Mutating a nanobody against a DUF3562 protein

The target was the DUF3562 domain-containing protein from Nocardioides iriomotensis.

Target sequence: MTLASQVAPDEETRVADVRARLRERFPDLDEDLITRAVDEAHRALDGASVRDFVPILVEKRARDVLLEHSRQ

Starting nanobody, numbered sequentially along the chain: QVQLVESGGGLVQAGGSLRLSCAASGNTKNILMVGWYRQTPGSQRELVATILINRDGSAGNTNYVDSVKGRFTISGDNAKNTVYLQMSSLKPEDTAVYYCNLDQADYPRGSVYDYWGQGTQVTVSS

Structure prediction before any mutation:
């Protein structure tokens, strides 16, 4: 059993918004690739002590990975 | 505002090692993350490694792209405001300009400042 901790209620929503924006920006890339890039970027930030900026950093990191796969 | 200066690049034979440094100066509070990227002519820049920076300035979790795992190590030295990339077992395909990138929190606006250095050339000969 894990004691409940405070979770910022909009972090998950903001990360979902990041995923949606990246799907629109990279329409030629497979949806599974976009989801994986976002999830990996989000997991890389699990250790961040300041959570307010996590969605911004998730978007930056996931976008940088997706650019490597894109024909831009 | 933050200034970043990369150093430690150069010419090295395949199988060799180099240590890159990224020295930060200016207003270095509230750093969230530092990363190394690399770029060859005609290509987009590629993420190499990242390191989280804790609130007290100490080094946190690290992450690497698959192509460098086991060969490169990112680390930080809070006392020197410097992040390092130790590169070992270098290959010709590691030849690139390496850039340091720093993300700094803007607490009043809830946004992130993004800073880049000028880059340092790494050339790996066979």

All structures and effects on binding described here were computed, and none was measured.

The first step, Gly110Asp in the nanobody's CDR3 loop, left predicted binding about the same. Like the glycine, the aspartate only grazed target Phe53 and Ile56, hydrophobic residues that offer a carboxylate little. Elsewhere, binder Arg55 gained a hydrogen bond to the backbone of target Ser49 and contact with Val50, without evident benefit. The starting sequence remained the working design.

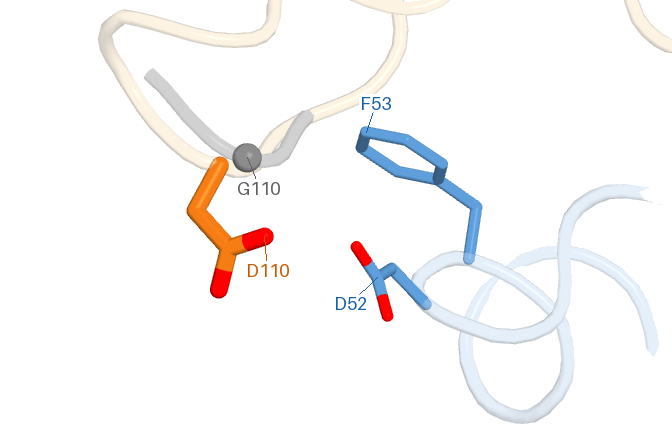
Gly110Asp near target Asp52 and Phe53, with the old side chain in gray, the new one in orange and target residues in blue. Here and below, any dashes link polar atoms that lie close in one sampled model; only those that persist from model to model count as bonds in the text.

The next step paired Leu52Tyr with Asn54Ser in CDR2 and came out far behind in the prediction. Binder Leu52 had rested against target Leu45, Gly47 and Ala48, while binder Asn54 had lightly touched target Gly47 and Ser49. The variant could not be placed reliably on the target. Tyrosine may have been too bulky to lie so close to the target's loop, but neither mutation was tested alone, and both were dropped.

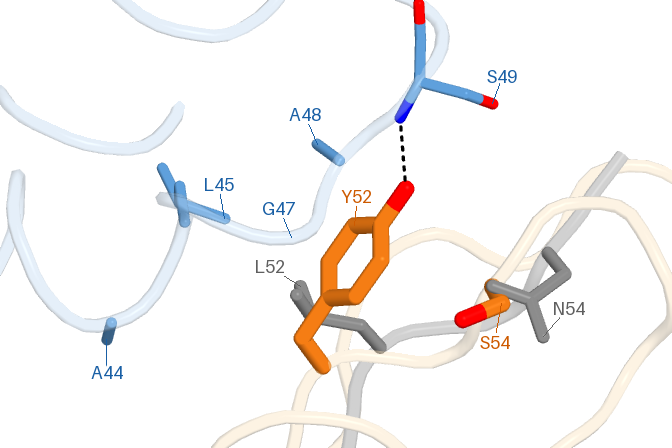
Leu52Tyr and Asn54Ser with target Ala44, Leu45, Gly47, Ala48 and Ser49.

Leu32Pro in CDR1, made with Gly110Ser in CDR3, was strongly disfavored by the calculation and was discarded. Binder Leu32 had made hydrophobic contact with target Phe53 and Leu57, whereas Gly110 lay at the margin of the interface. No dependable model of the new complex emerged. Proline shortens the side chain's reach and restricts the backbone, making it the likelier cause, although the pair could not be separated.

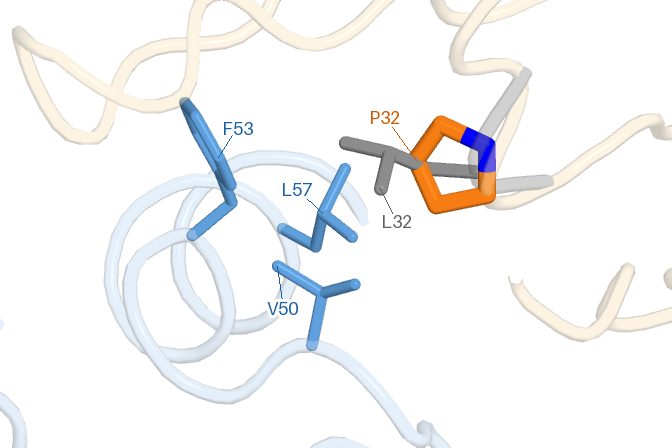
Leu32Pro laid onto the earlier design's pose, beside target Val50, Phe53 and Leu57.

Two CDR3 mutations, Asp106Asn and Gly110Leu, together came out level with the working design in the prediction. Binder residue 106 still brushed target Phe53, and the leucine added only a glancing contact with target Asp52 to those with Phe53 and Ile56. Binder Asn63 gained a hydrogen bond to the backbone of target Ala44. The larger side chain at 110 apparently found little to bury, and neither mutation was kept.

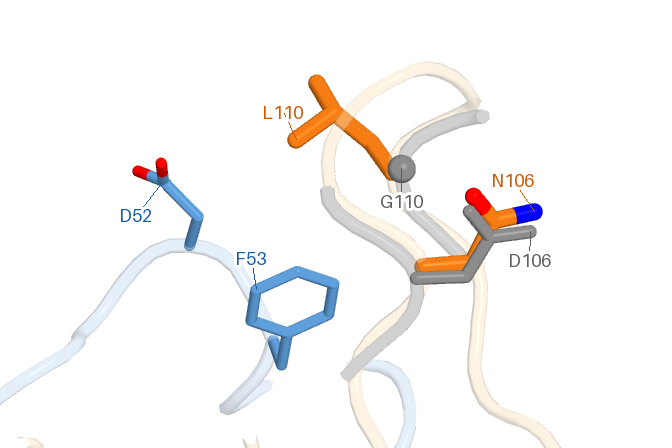
Gly110Leu and Asp106Asn near target Asp52 and Phe53.

Combining Arg55Tyr in CDR2 with Asn101Leu in CDR3 was predicted to diminish binding greatly. Binder Arg55 had skimmed target Ser49 and Val50, and binder Asn101 had hydrogen-bonded to target Lys60. The variant had no trustworthy bound arrangement and was set aside. A leucine side chain cannot accept a hydrogen bond, so depriving the lysine of a partner was one plausible cause.

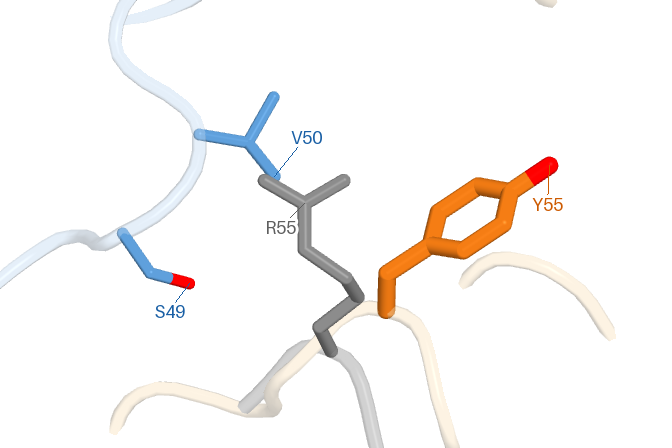
Arg55Tyr beside target Ser49 and Val50.

Tyr107Trp in CDR3 came out ahead in the prediction. The tyrosine had leaned on target Phe53 alone, whereas the tryptophan covered Val50 and Asp52 as well. Its larger ring system probably spanned more of the surface where the target's loop meets a helix. Binder Arg55 also settled against target Val50, and binder Asn63 hydrogen-bonded to the backbone of target Ala44. Trp107 entered the working design.

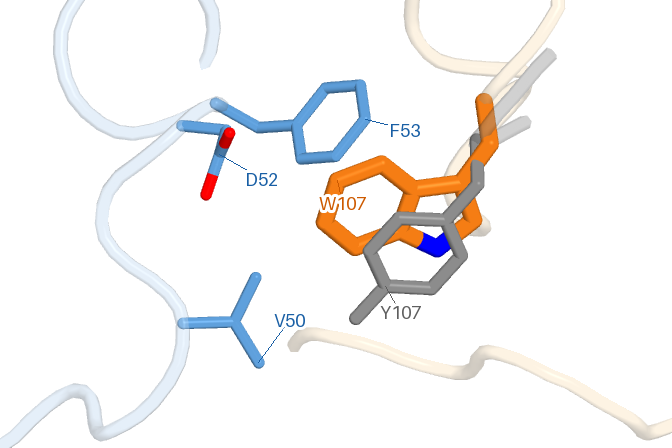
Tyr107Trp with target Val50, Asp52 and Phe53.

Met33Gln in CDR1 was favored by the calculation and was carried forward too. Both side chains made only faint contact with target Leu45 and Leu57. The one new feature, binder Glu46 lying near the like-charged target Glu68, would not be expected to help, so the contacts did not explain the gain.

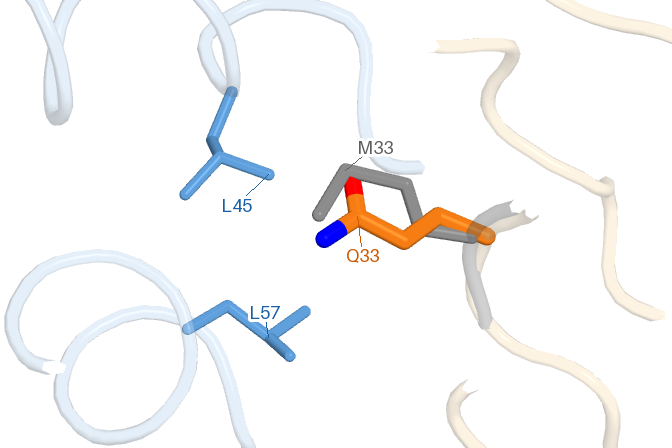
Met33Gln near target Leu45 and Leu57.

With Asp106Thr in CDR3, the design fell far behind in the prediction. Binder residue 106 lost its light touch on target Phe53, and the neighboring binder Trp107 lost contact with target Asp52. Asparagine had been tolerated here alongside Gly110Leu, which suggested that shape mattered more than charge. Threonine branches close to the backbone and may have distorted the loop presenting the tryptophan. Asp106 was retained.

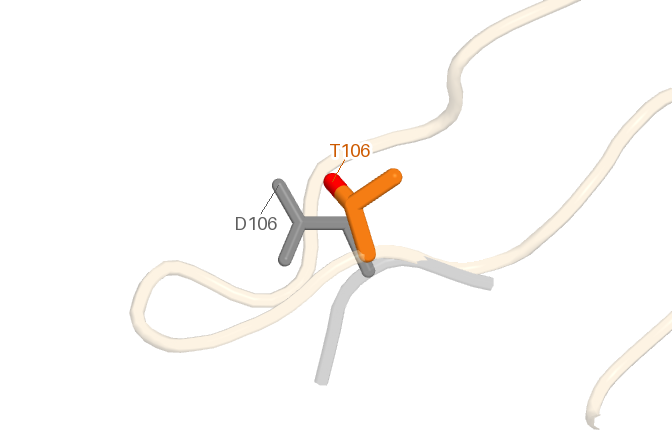
Asp106Thr, with no target residue near enough to be drawn.

The calculation heavily disfavored the pair of Leu52Ser in CDR2 and Asp103Gln in CDR3.

Leu52Ser and Asp103Gln each altered a direct contact. Binder Leu52 had lain against target Gly47 and Ala48, while binder Asp103 had pressed on target Leu57 and Lys60 and formed a salt bridge with the lysine. The variant could not be positioned with confidence and was dropped. The loss of hydrophobic bulk, of negative charge or of both could have been responsible.

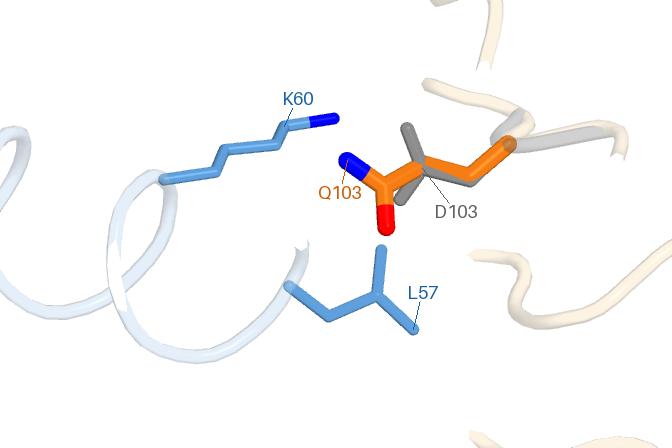
Asp103Gln superimposed on the earlier design's pose, with target Leu57 and Lys60.

Ser111Trp and Asp114Leu, both in CDR3, were predicted to diminish binding sharply and were not kept. Binder Ser111 had just reached target Phe53 and Ile56, and binder Asp114 had supplied another salt bridge to target Lys60. Leucine cannot pair with that charge, and tryptophan might have crowded the loop, but without a reliable model of the complex neither explanation could be singled out.

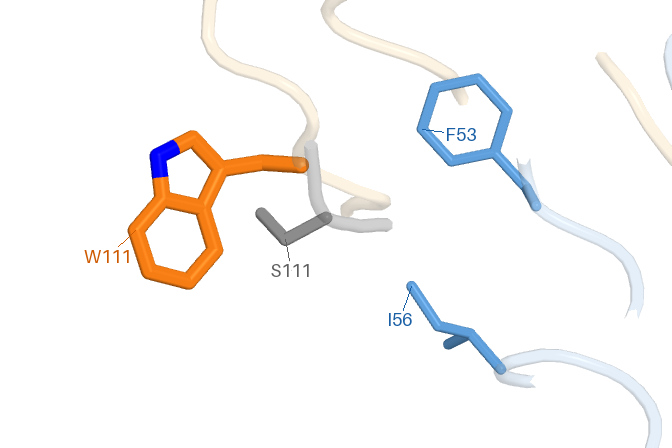
Ser111Trp laid onto the earlier design's pose, near target Phe53 and Ile56.

Arg55Tyr, this time with Ser111Asn, came out behind in the prediction. The tyrosine preserved the arginine's backbone hydrogen bond with target Ser49 and its contact with Val50, and the asparagine skirted target Phe53 and Ile56 as serine had. These unchanged contacts gave no reason for the loss. The working design stayed as it was.

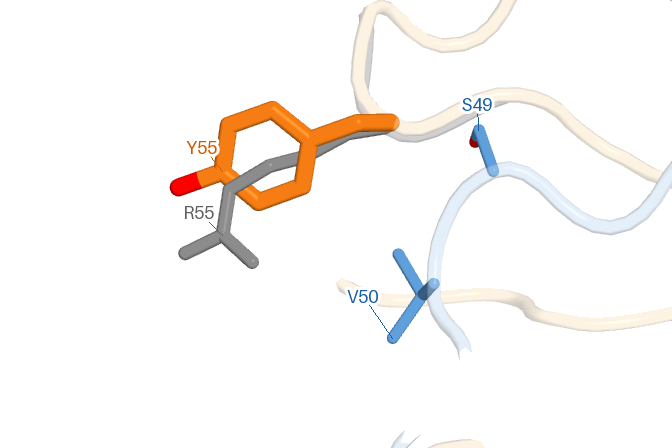
Arg55Tyr with target Ser49 and Val50.

Val112Ile in CDR3 made no appreciable difference to predicted binding. Valine had nestled against target Phe53, Ile56 and Leu57, and isoleucine kept the contacts with Phe53 and Ile56. This hydrophobic patch seemed to accept either branched side chain without rewarding the extra carbon, and valine stayed.

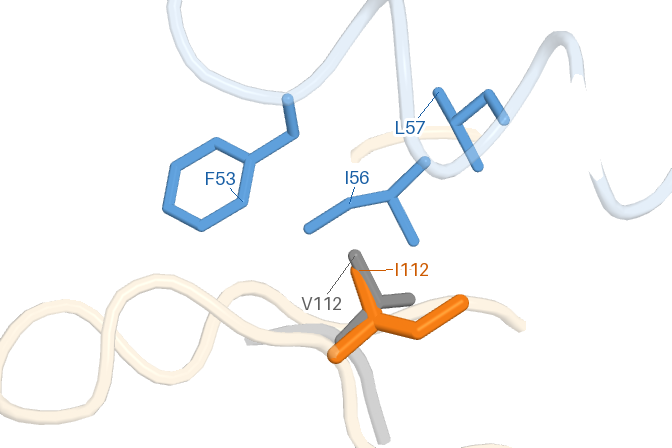
Val112Ile with target Phe53, Ile56 and Leu57.

At the adjacent position, Ser111Gly was disfavored by the calculation. The marginal contacts with target Phe53 and Ile56 persisted and did not account for the result. Glycine may have made CDR3 more flexible and so more costly to order on binding. Serine was retained.

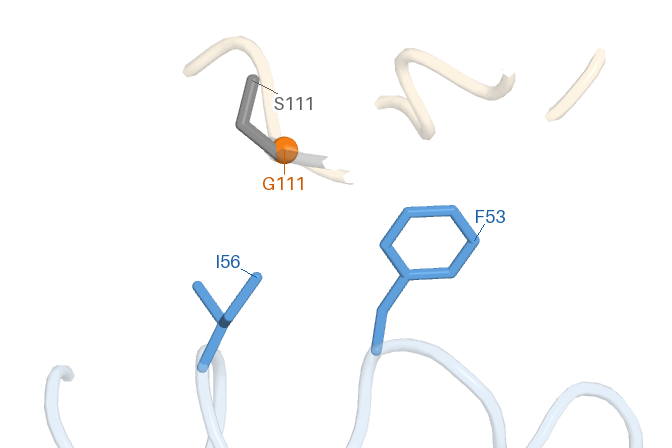
Ser111Gly near target Phe53 and Ile56.

Tyr113Asn and Asp114Glu, made together in CDR3, were predicted to boost binding. Binder residue 113 had no persistent target contact before or after, and the glutamate maintained the salt bridge to target Lys60. Its longer side chain may have reached the lysine more comfortably, or the asparagine may have helped the loop indirectly. The credit could not be divided, and both joined the working design.

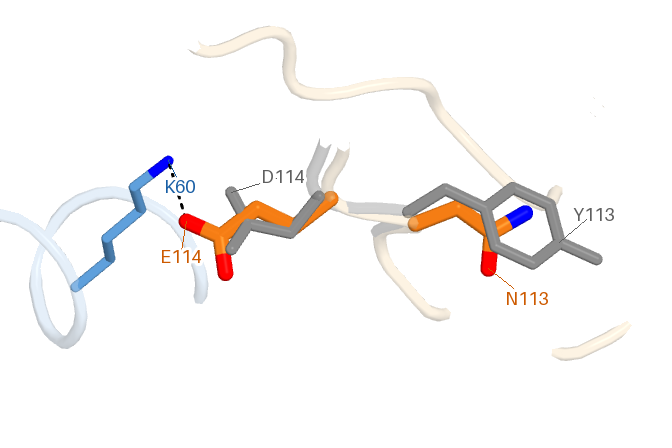
Asp114Glu and Tyr113Asn with target Lys60.

Gln33Arg in CDR1 came out behind in the prediction and was discarded. By this stage binder Gln33 sat against target Leu57, and arginine kept that contact while adding a hydrogen bond to the leucine's backbone. However, binder Asn63 lost a hydrogen bond to target Arg61, and target Lys60 lost both its hydrogen bond with binder Asn101 and its packing with binder Asp103. A long, positive side chain near these basic target residues probably disturbed their polar network.

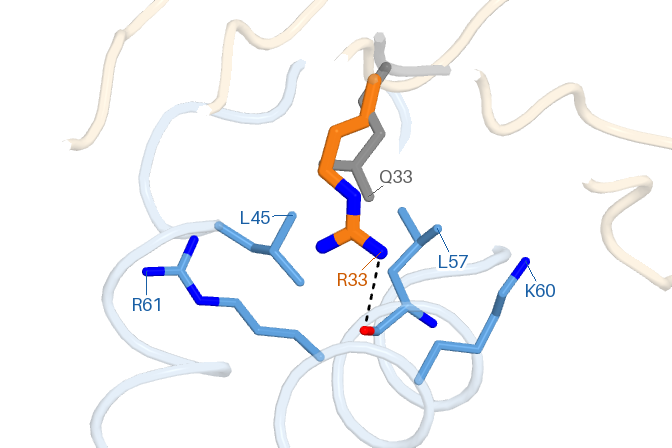
Gln33Arg among target Leu45, Leu57, Lys60 and Arg61.

Trp107Phe with Gly110Gln, both in CDR3, was neither favored nor disfavored by the calculation. Phenylalanine held on to target Val50 and Phe53 but gave up Asp52, which the glutamine now grazed. Binder Asn63 exchanged its hydrogen bond to target Arg61 for contact with Ala44. A smaller aromatic ring thus appeared adequate, at least in this pairing, but the working design was left unchanged.

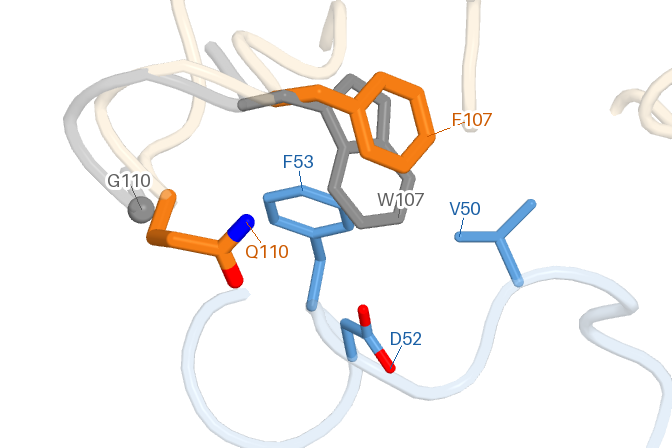
Trp107Phe and Gly110Gln beside target Val50, Asp52 and Phe53.

Ile53Pro in CDR2 and Asp103Tyr in CDR3 together came out far behind in the prediction and were dropped. The tyrosine still lay against target Leu57 and Lys60 but could not form the salt bridge, and the proline lost the isoleucine's slight contact with target Ser49. Binder Gln33 and Leu47 drew away from target Leu57 and Arg61, respectively, and binder Tyr37 lost its hydrogen bond to target Asp64. New contacts from binder Asn61, Asn63 and Val112 to target Gly47, Ala44 and Lys60 did not compensate. Either the missing charge or a constrained CDR2 backbone could have shifted the interface.

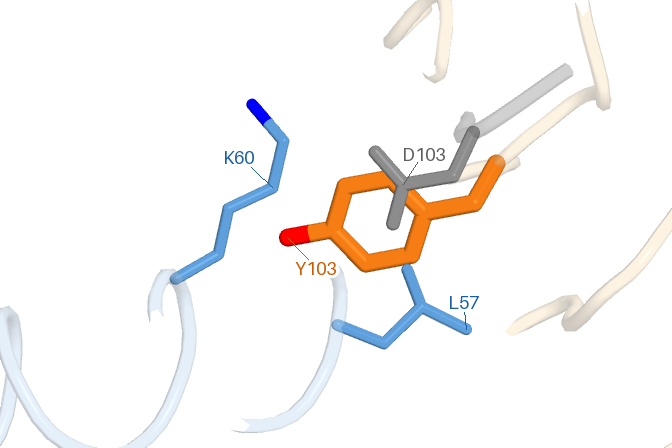
Asp103Tyr with target Leu57 and Lys60.

The best design overall carried Met33Gln, Tyr107Trp, Tyr113Asn and Asp114Glu. It came out far ahead of the starting nanobody in the prediction, with a confidently modelled interface.

Final sequence: QVQLVESGGGLVQAGGSLRLSCAASGNTKNILQVGWYRQTPGSQRELVATILINRDGSAGNTNYVDSVKGRFTISGDNAKNTVYLQMSSLKPEDTAVYYCNLDQADWPRGSVNEYWGQGTQVTVSS

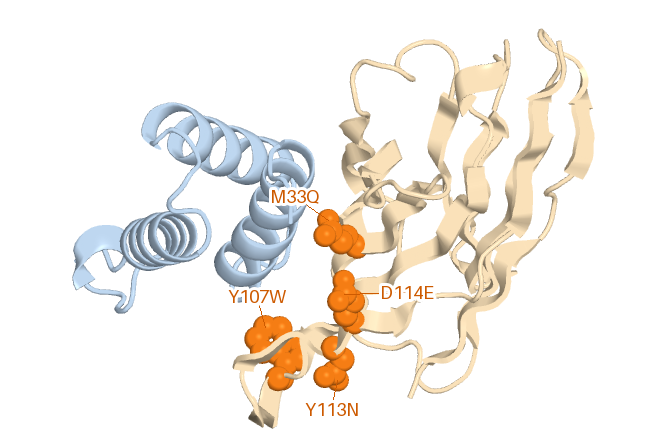
The whole final complex, with the target in pale blue, the binder in pale orange and side chains that differ from the start as orange spheres.

The predictions favored a binder that covered the target's hydrophobic patch of Val50, Phe53, Ile56 and Leu57. Binder Leu32, Ala105, a branched hydrophobic residue at 112 and an aromatic ring at 107 did this, with tryptophan preferred to tyrosine. Beside them, glutamine at 33 was favored over methionine and arginine. Binder Leu52 and Arg55 held the target's loop from Gly47 to Val50.

They also favored polar partners for the target's charged helix. Target Lys60 was met by binder Asn101 and carboxylates at 103 and 114, target Arg61 by hydrogen bonds from binder Thr50 and Asn63, and target Asp64 by binder Tyr37. Every variant that removed one of those carboxylates, replaced binder Asn101 or Leu52, or put proline at binder position 32 or 53 fell far behind, although each carried a second mutation. The predictions further argued against arginine at binder position 33, threonine at 106 and replacing Ser111, while changes at 110 offered no gain. Even residues that scarcely met the target could matter to predicted binding, perhaps by shaping the loop that carried the contacts.